Side-chain replacements in a minibinder against an Arenibacter four helix bundle protein

The starting design was a helical minibinder of 67 residues that rested mainly through its first helix on the target, a four helix bundle protein from Arenibacter.

Target sequence: MAKVERFEDLVIWQLAREICNKVHQIFETTSLGSNYALRNQMDKSSGSIMDNISEGFERNGNREFIQFLRIAKASCGELRSQLYRVLDRNHINRSSFEVLYELVLLESKKKSAPLLVTCPDQSTRGQNSTNNNLEH

Starting design: EEADLSKLSEEDFELLREAAELVYDIADMLGIDVYEFKEAVREHFDSPDEKAMLDIYFEEVVRERSQ

Folding the sequences together gives this model.
Amino acid sequence: MAKVERFEDLVIWQLAREICNKVHQIFETTSLGSNYALRNQMDKSSGSIMDNISEGFERNGNREFIQFLRIAKASCGELRSQLYRVLDRNHINRSSFEVLYELVLLESKKKSAPLLVTCPDQSTRGQNSTNNNLEH
Amino acid sequence: EEADLSKLSEEDFELLREAAELVYDIADMLGIDVYEFKEAVREHFDSPDEKAMLDIYFEEVVRERSQ
């Protein structure tokens, strides 16, 4: 990829935008939508991640860039804490909380069960450890 | 132009170490590839010296957070 010229081209900004979208979907699909105080806090925290990444990118000074990254990190922590409050107030169930928590705040399709079922044949391990990839 | 770490001030080293930590921690908290975010942040710095030191510090952070 060539030099990044706009914050819209930053992968981290695009991911923060997806987090904001997922948080908004919770407002629209659960009783959190009616808890205006908590949803407003979450809207601010998630938006702050996105906005501080963009503002840091637009700054030229290294100290200012770092300051905006500090704010973005703190906002991630705030949003994560707020998800526990969403759970404790029964706006989502435990199962949905765990899915959203991992999808919104932690990477990881890669933490799946050790193997994907779509791994085909392989068999021995001569030189590659892919031999357990199959339908399971 | 090749990197020359002797040109960095003490403040530069402190800021670059903090940048490396923030990059790792934010990427980890958001569930994204820490190296992808590091490369994006790396491009914010124009100086080869700054980029080189960020790379060094980032590998230190990776080791520290992994163990």
């Amino acid at each position: 990829m060539a030099k990044v010229e706009r914050f819209e081209d930053l992968v981290i900004w695009q991911l923060a935008r997806e987090i904001c979208n997922k948080v908004h979907q919770i407002f629209e699909t659960t009783s959190l939508g009616s808890n205006y105080a908590l949803r407003n806090q979450m809207d601010k925290s998630s938006g702050s991640i996105m906005d501080n990444i963009s503002e840091g990118f637009e700054r030229n000074g290294n100290r200012e860039f770092i300051q905006f990254l500090r704010i973005a990190k703190a906002s991630c922590g705030e949003l994560r804490s707020q998800l526990y409050r969403v759970l404790d107030r029964n706006h989502i169930n435990r199962s949905s909380f765990e899915v959203l928590y991992e999808l919104v705040l932690l990477e990881s399709k890669k933490k799946s069960a050790p193997l994907l079922v779509t791994c085909p044949d392989q068999s021995t391990r001569g030189q590659n450890s892919t031999n357990n990839n199959l339908e399971h | 132009e090749e990197a020359d770490l002797s040109k960095l001030s003490e403040e530069d080293f402190e800021l670059l170490r903090e940048a490396a930590e923030l990059v790792y921690d934010i990427a980890d908290m958001l569930g994204i590839d820490v190296y992808e975010f590091k490369e994006a942040v790396r491009e914010h710095f124009d100086s080869p010296d700054e980029k080189a030191m960020l790379d060094i510090y980032f590998e230190e952070v990776v080791r520290e957070r992994s163990q």

Binder Leu22, Ile26, Met29 and Leu30 covered a surface formed by target Ile12, Leu69, Arg70, Lys73 and Cys76. Alongside, binder Glu11, Glu18 and Asp25 made salt bridges with target Arg63, Arg70 and Lys73, respectively, while binder Val41, His44 and Phe45 gathered around target Phe65. All structures and outcomes here were computed, and none was tested experimentally. Each variant was made from, and compared with, the best binder so far, called the baseline.

Introducing glutamate 18 to lysine and histidine 44 to phenylalanine gave a decline in predicted binding. Glu18 had paired with target Arg70, which lysine would probably repel. The variant had no reliable pose, however, and the effect of exchanging the ring beside target Phe65 could not be separated.

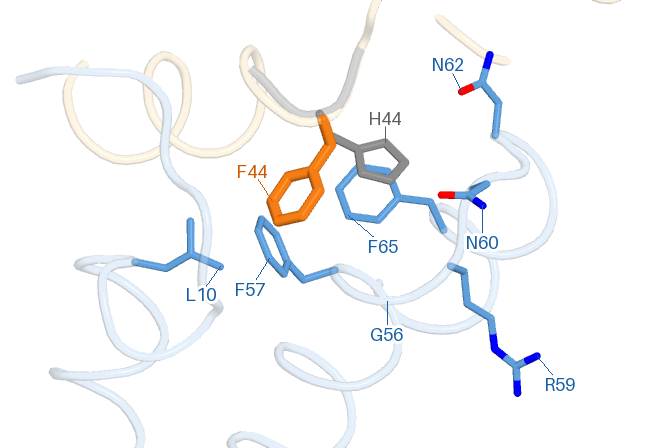
Histidine 44 to phenylalanine, overlaid on the baseline pose near target Phe57 and Phe65, with the old side chain gray, the new one orange and target residues blue. Dashes in these pictures mark polar contacts in a single prediction; only those that persist from model to model count as bonds in the text.

Against the baseline, the variant with alanine 19 to valine and glutamate 50 to aspartate was predicted to bind more weakly. Its placement was uncertain. The shorter aspartate may have missed the hydrogen bond to target Asn62, or valine may have fitted poorly against target Ile66.

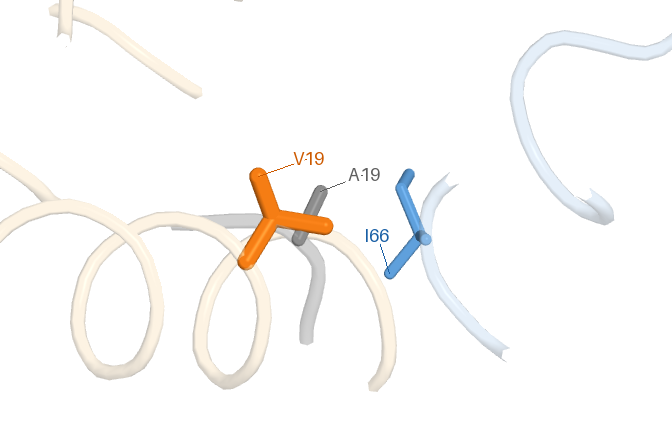
Alanine 19 to valine beside target Ile66.

For glutamate 18 to aspartate with phenylalanine 37 to leucine, the prediction was weakened binding. No dependable pose emerged. Both replacements kept the chemical class but reduced reach, plausibly toward target Arg70 and Ile12, respectively.

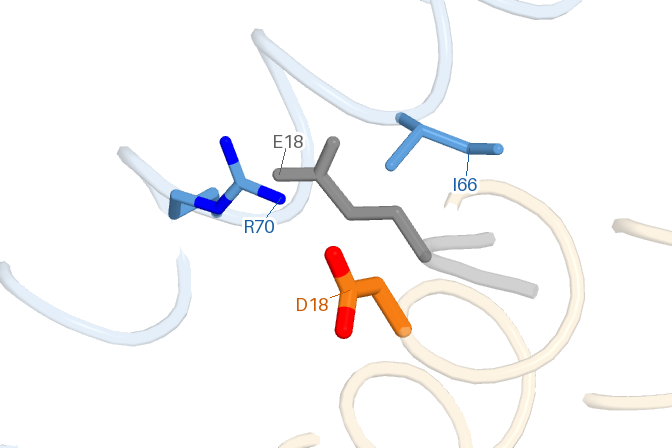
Glutamate 18 to aspartate beside target Ile66 and Arg70.

Modelled with glycine 31 to lysine and histidine 44 to aspartate, the binder underperformed the baseline. Its contacts could not be assigned. Gly31 had only grazed target residues 105 to 107, so its flexibility may have mattered more than its contacts, while aspartate seemed a poor partner for target Phe65.

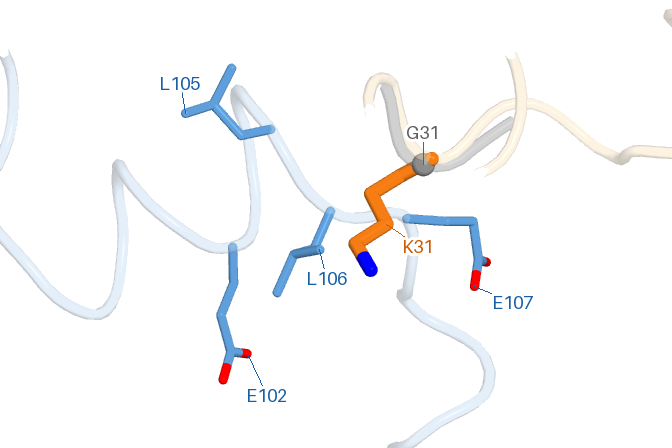
Glycine 31 to lysine, overlaid on the baseline pose near target Leu105, Leu106 and Glu107.

Changing glutamate 11 to lysine and glycine 31 to leucine lowered predicted binding. The pose was unresolved, but the charge reversal presumably broke the salt bridge to target Arg63, and leucine may have strained the binder's loop.

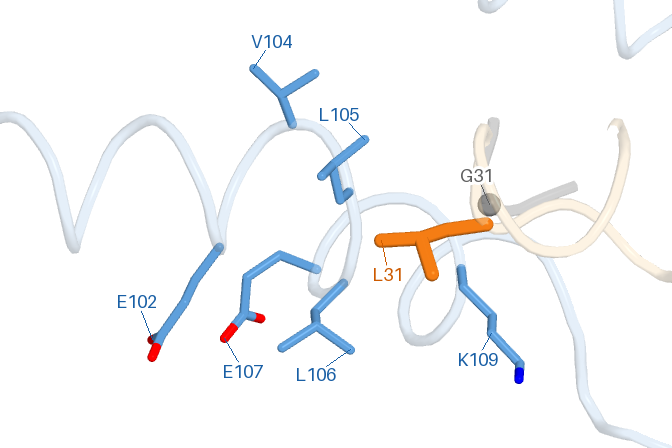
Glycine 31 to leucine near target Leu105, Leu106 and Glu107.

The variant with alanine 19 to tyrosine and methionine 29 to histidine was expected to bind less tightly than the baseline. It could not be placed with confidence. Tyrosine may have crowded target Ile66, and histidine lacked the flexible chain that had lain against target Lys73 and Cys76.

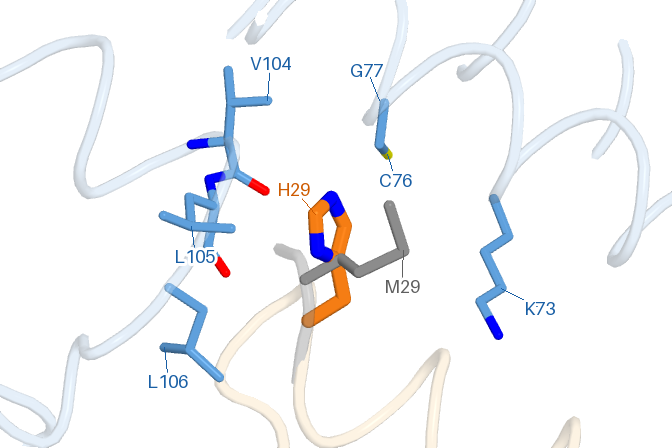
Methionine 29 to histidine near target Lys73 and Cys76.

For phenylalanine 45 to tyrosine with aspartate 46 to lysine, predicted binding was about unchanged. Tyr45 kept contact with target Asn62 but lost target Phe65, and position 46, previously without a steady partner, brushed target Asn60. Binder Leu22 gained contact with target Ile66, perhaps offsetting the loss. The starting design remained the baseline.

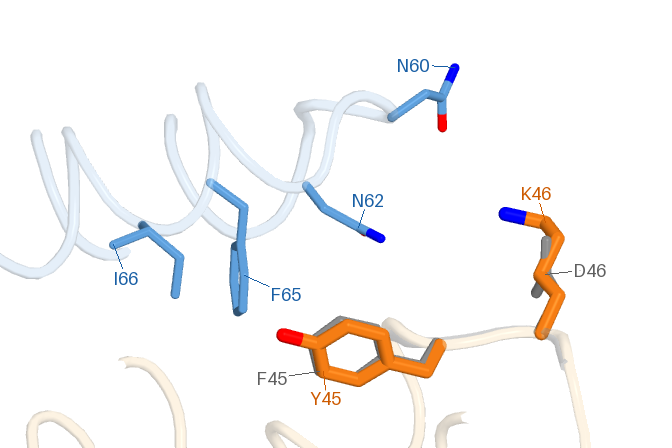
Phenylalanine 45 to tyrosine and aspartate 46 to lysine near target Asn60, Asn62 and Phe65, with the old binder overlaid on the new pose.

Modelled with alanine 19 to isoleucine, histidine 44 to arginine and phenylalanine 45 to leucine, the binder far outperformed the baseline. Where alanine had met only target Ile66, Ile19 also reached target Asn62 and Phe65. Arg44 stayed against target Phe65 and added a hydrogen bond to the backbone of target Arg59, suiting its long stem and donor-rich tip. Leu45 largely withdrew from the target, so Ile19 may have taken over the role of Phe45. Binder Leu22 gained target Ile66, while binder Met29 lost target Lys73. No replacement could be credited alone, and all three entered the new baseline.

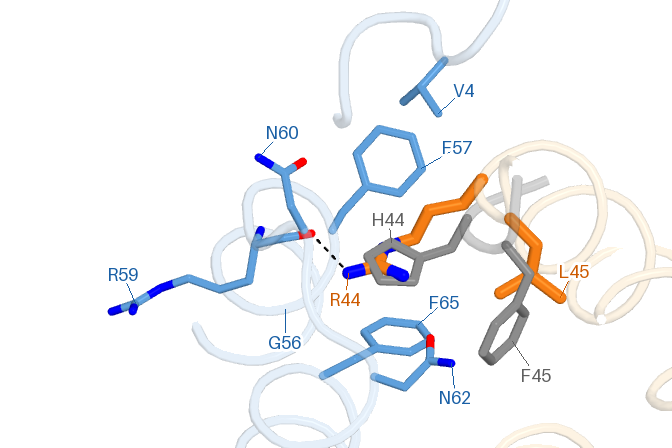
Histidine 44 to arginine and phenylalanine 45 to leucine near target Arg59, Asn62 and Phe65.

Introducing phenylalanine 37 to tryptophan and valine 41 to isoleucine gave a steep decline in predicted binding. Trp37 retained target Ile12 but lost the contact Phe37 had made with target Leu69 in this baseline. Ile41 still met target Phe65, and binder Ile26 picked up target Ile12. These modest shifts did not explain so large a decline.

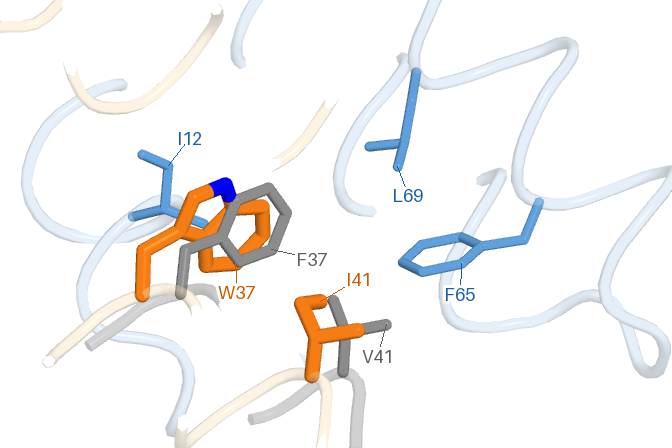
Phenylalanine 37 to tryptophan and valine 41 to isoleucine near target Ile12, Phe65 and Leu69.

Against the baseline, the variant with leucine 30 to arginine and phenylalanine 37 to leucine was predicted to bind far more weakly. It yielded no trustworthy pose. Leu30 had sat among target Ile12, Ile49 and Cys76, a nonpolar patch unlikely to accept a charge, and shrinking position 37 may have loosened neighbouring packing.

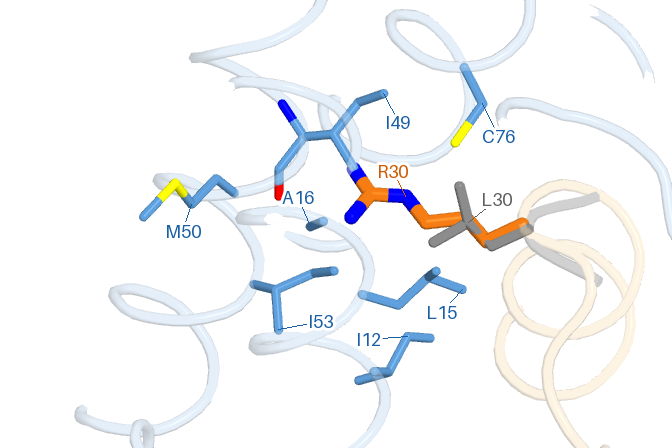
Leucine 30 to arginine, overlaid on the baseline pose near target Ile12, Ile49 and Cys76.

For isoleucine 26 to leucine with leucine 45 to asparagine, the prediction was improved binding. Leu26 kept target Leu69 and Lys73 and added target Ala72, and binder Met29 regained target Lys73. Asn45, like the leucine before it, only skimmed target Asn62. Branching farther from the backbone may have fitted position 26 better, although that replacement was not isolated. Both were carried into the new baseline.

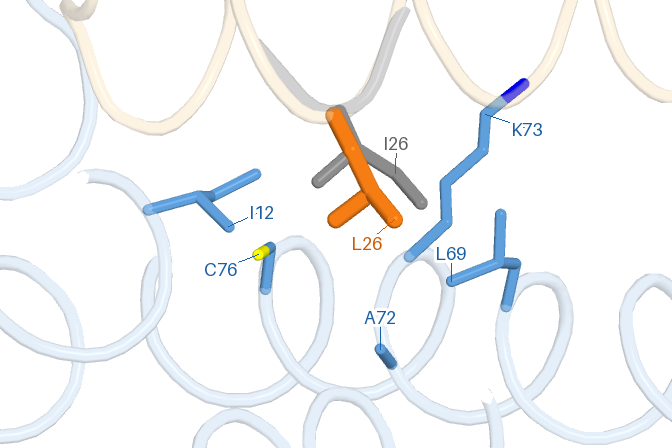
Isoleucine 26 to leucine near target Leu69, Ala72 and Lys73.

Modelled with isoleucine 19 to leucine and leucine 30 to glutamate, the binder fell far short of the baseline. Its position was uncertain. A charge facing target Ile12, Ile49 and Cys76 was again a likely cost, although reshaping position 19 could also have disturbed packing on target Phe65 and Ile66.

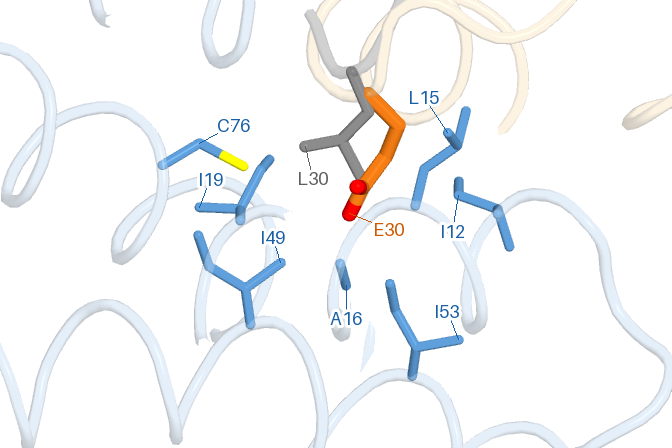
Leucine 30 to glutamate, overlaid on the baseline pose near target Ile12, Ile49 and Cys76.

Changing glutamate 18 to methionine and alanine 40 to leucine sharply lowered predicted binding. The binder adopted a different pose. Met18 lay against target Leu69, Arg70 and Lys73, without the former salt bridge to Arg70 or contact with target Ile66. Position 40 exchanged glancing contacts with target Val4, Leu10 and Phe57 for a light touch on target Val11. Either the lost charge or the added bulk could have caused the shift.

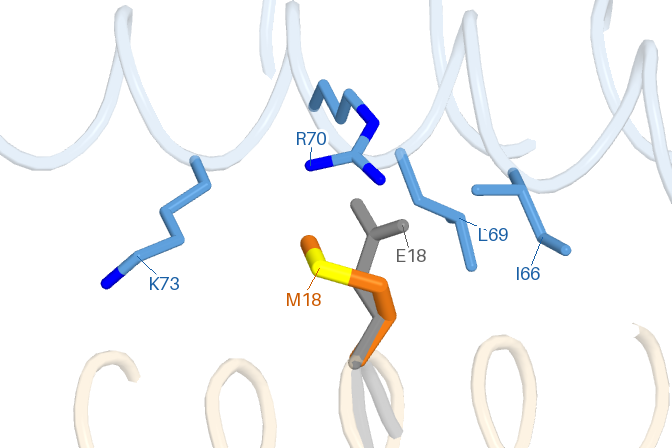
Glutamate 18 to methionine near target Ile66, Leu69, Arg70 and Lys73, with the old binder overlaid on the new pose.

The variant with leucine 26 to isoleucine and arginine 44 to lysine was expected to bind much less tightly than the baseline. No reliable contacts were available. Arg44 had rested on target Phe57 and Phe65 while bonding to the backbone of target Arg59, a combination that lysine, lacking the flat guanidinium group, may not have reproduced. Isoleucine probably also gave up target Ala72.

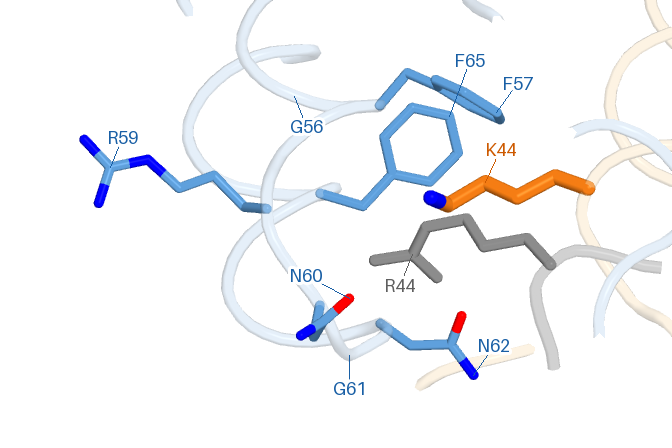
Arginine 44 to lysine near target Phe57, Arg59 and Phe65.

For leucine 30 to glutamine with glycine 31 to aspartate, the prediction was greatly weakened binding. The pose was undetermined. Even a neutral polar group may have been unsuitable beside target Ile12 and Ile49, though losing the loop glycine offered another explanation.

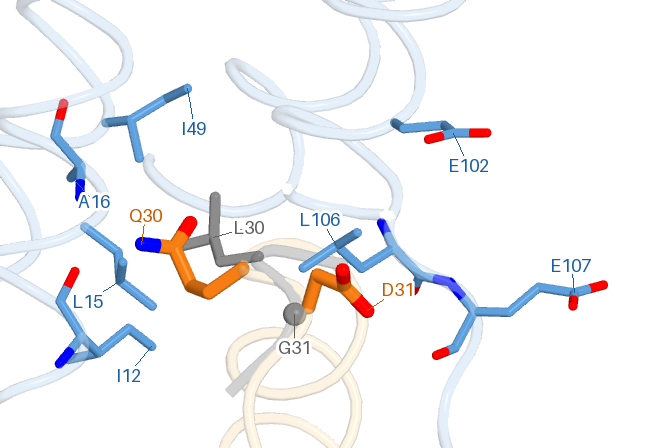
Leucine 30 to glutamine and glycine 31 to aspartate, overlaid on the baseline pose near target Ile12, Ile49 and Leu106.

Modelled with tyrosine 24 to phenylalanine and leucine 26 to serine, the binder underperformed the baseline by a wide margin. It had no convincing placement. Tyr24 had made no lasting target contact, so the likelier cause was the small, polar serine leaving target Leu69, Ala72 and Lys73 poorly covered.

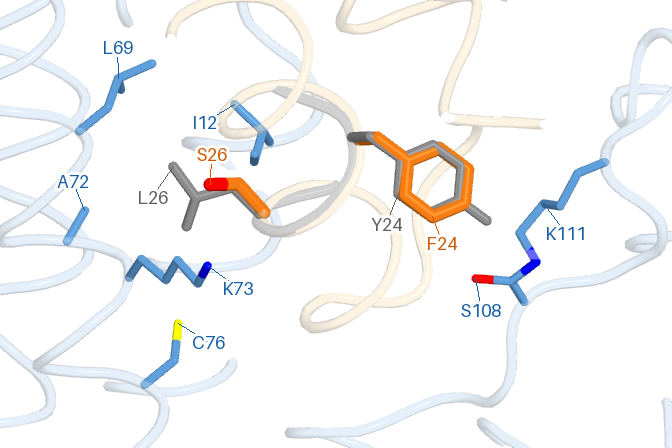
Leucine 26 to serine and tyrosine 24 to phenylalanine, overlaid on the baseline pose with target Leu69, Ala72 and Lys73.

Introducing leucine 26 to isoleucine and arginine 44 to histidine gave a large decline in predicted binding. The pose was again uncertain. Both replacements restored starting residues, which had shown neither the contact with target Ala72 nor the hydrogen bond to target Arg59, so both interactions were probably lost.

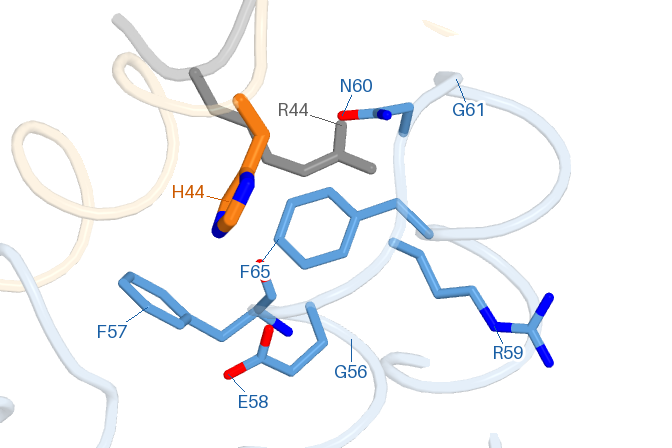
Arginine 44 to histidine near target Phe57, Arg59 and Phe65.

The best design overall carried alanine 19 to isoleucine, isoleucine 26 to leucine, histidine 44 to arginine and phenylalanine 45 to asparagine. It was predicted to bind far better than the start, with a confidently modelled interface.

Final design: EEADLSKLSEEDFELLREIAELVYDLADMLGIDVYEFKEAVRERNDSPDEKAMLDIYFEEVVRERSQ

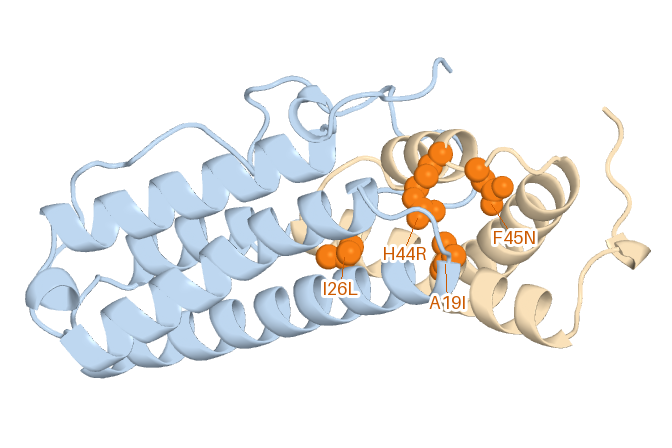
The final complex, with the target pale blue, the binder pale orange and side chains that differ from the start as orange spheres.

Against this target, the predictions favored a nonpolar face on the binder's first helix: Ile19 against target Phe65 and Ile66, Leu22 and Leu26 around target Leu69, and Met29 and Leu30 around target Cys76, with Leu30 also reaching target Ile12 and Ile49. Acidic residues at binder positions 11, 18 and 25 matched target Arg63, Arg70 and Lys73. On the second helix, the favored set was Phe37 on target Ile12, Val41 on target Phe65, and Arg44 joining aromatic packing to a backbone hydrogen bond. In that setting, position 45 needed no large hydrophobic group.

The predictions disfavored polar or charged residues at binder position 30, serine at 26, removal or shortening of the interface acids tested, resizing of Phe37, lysine or histidine in place of Arg44, and loss of Gly31. Because every variant combined replacements, each preference for a single position remained an inference.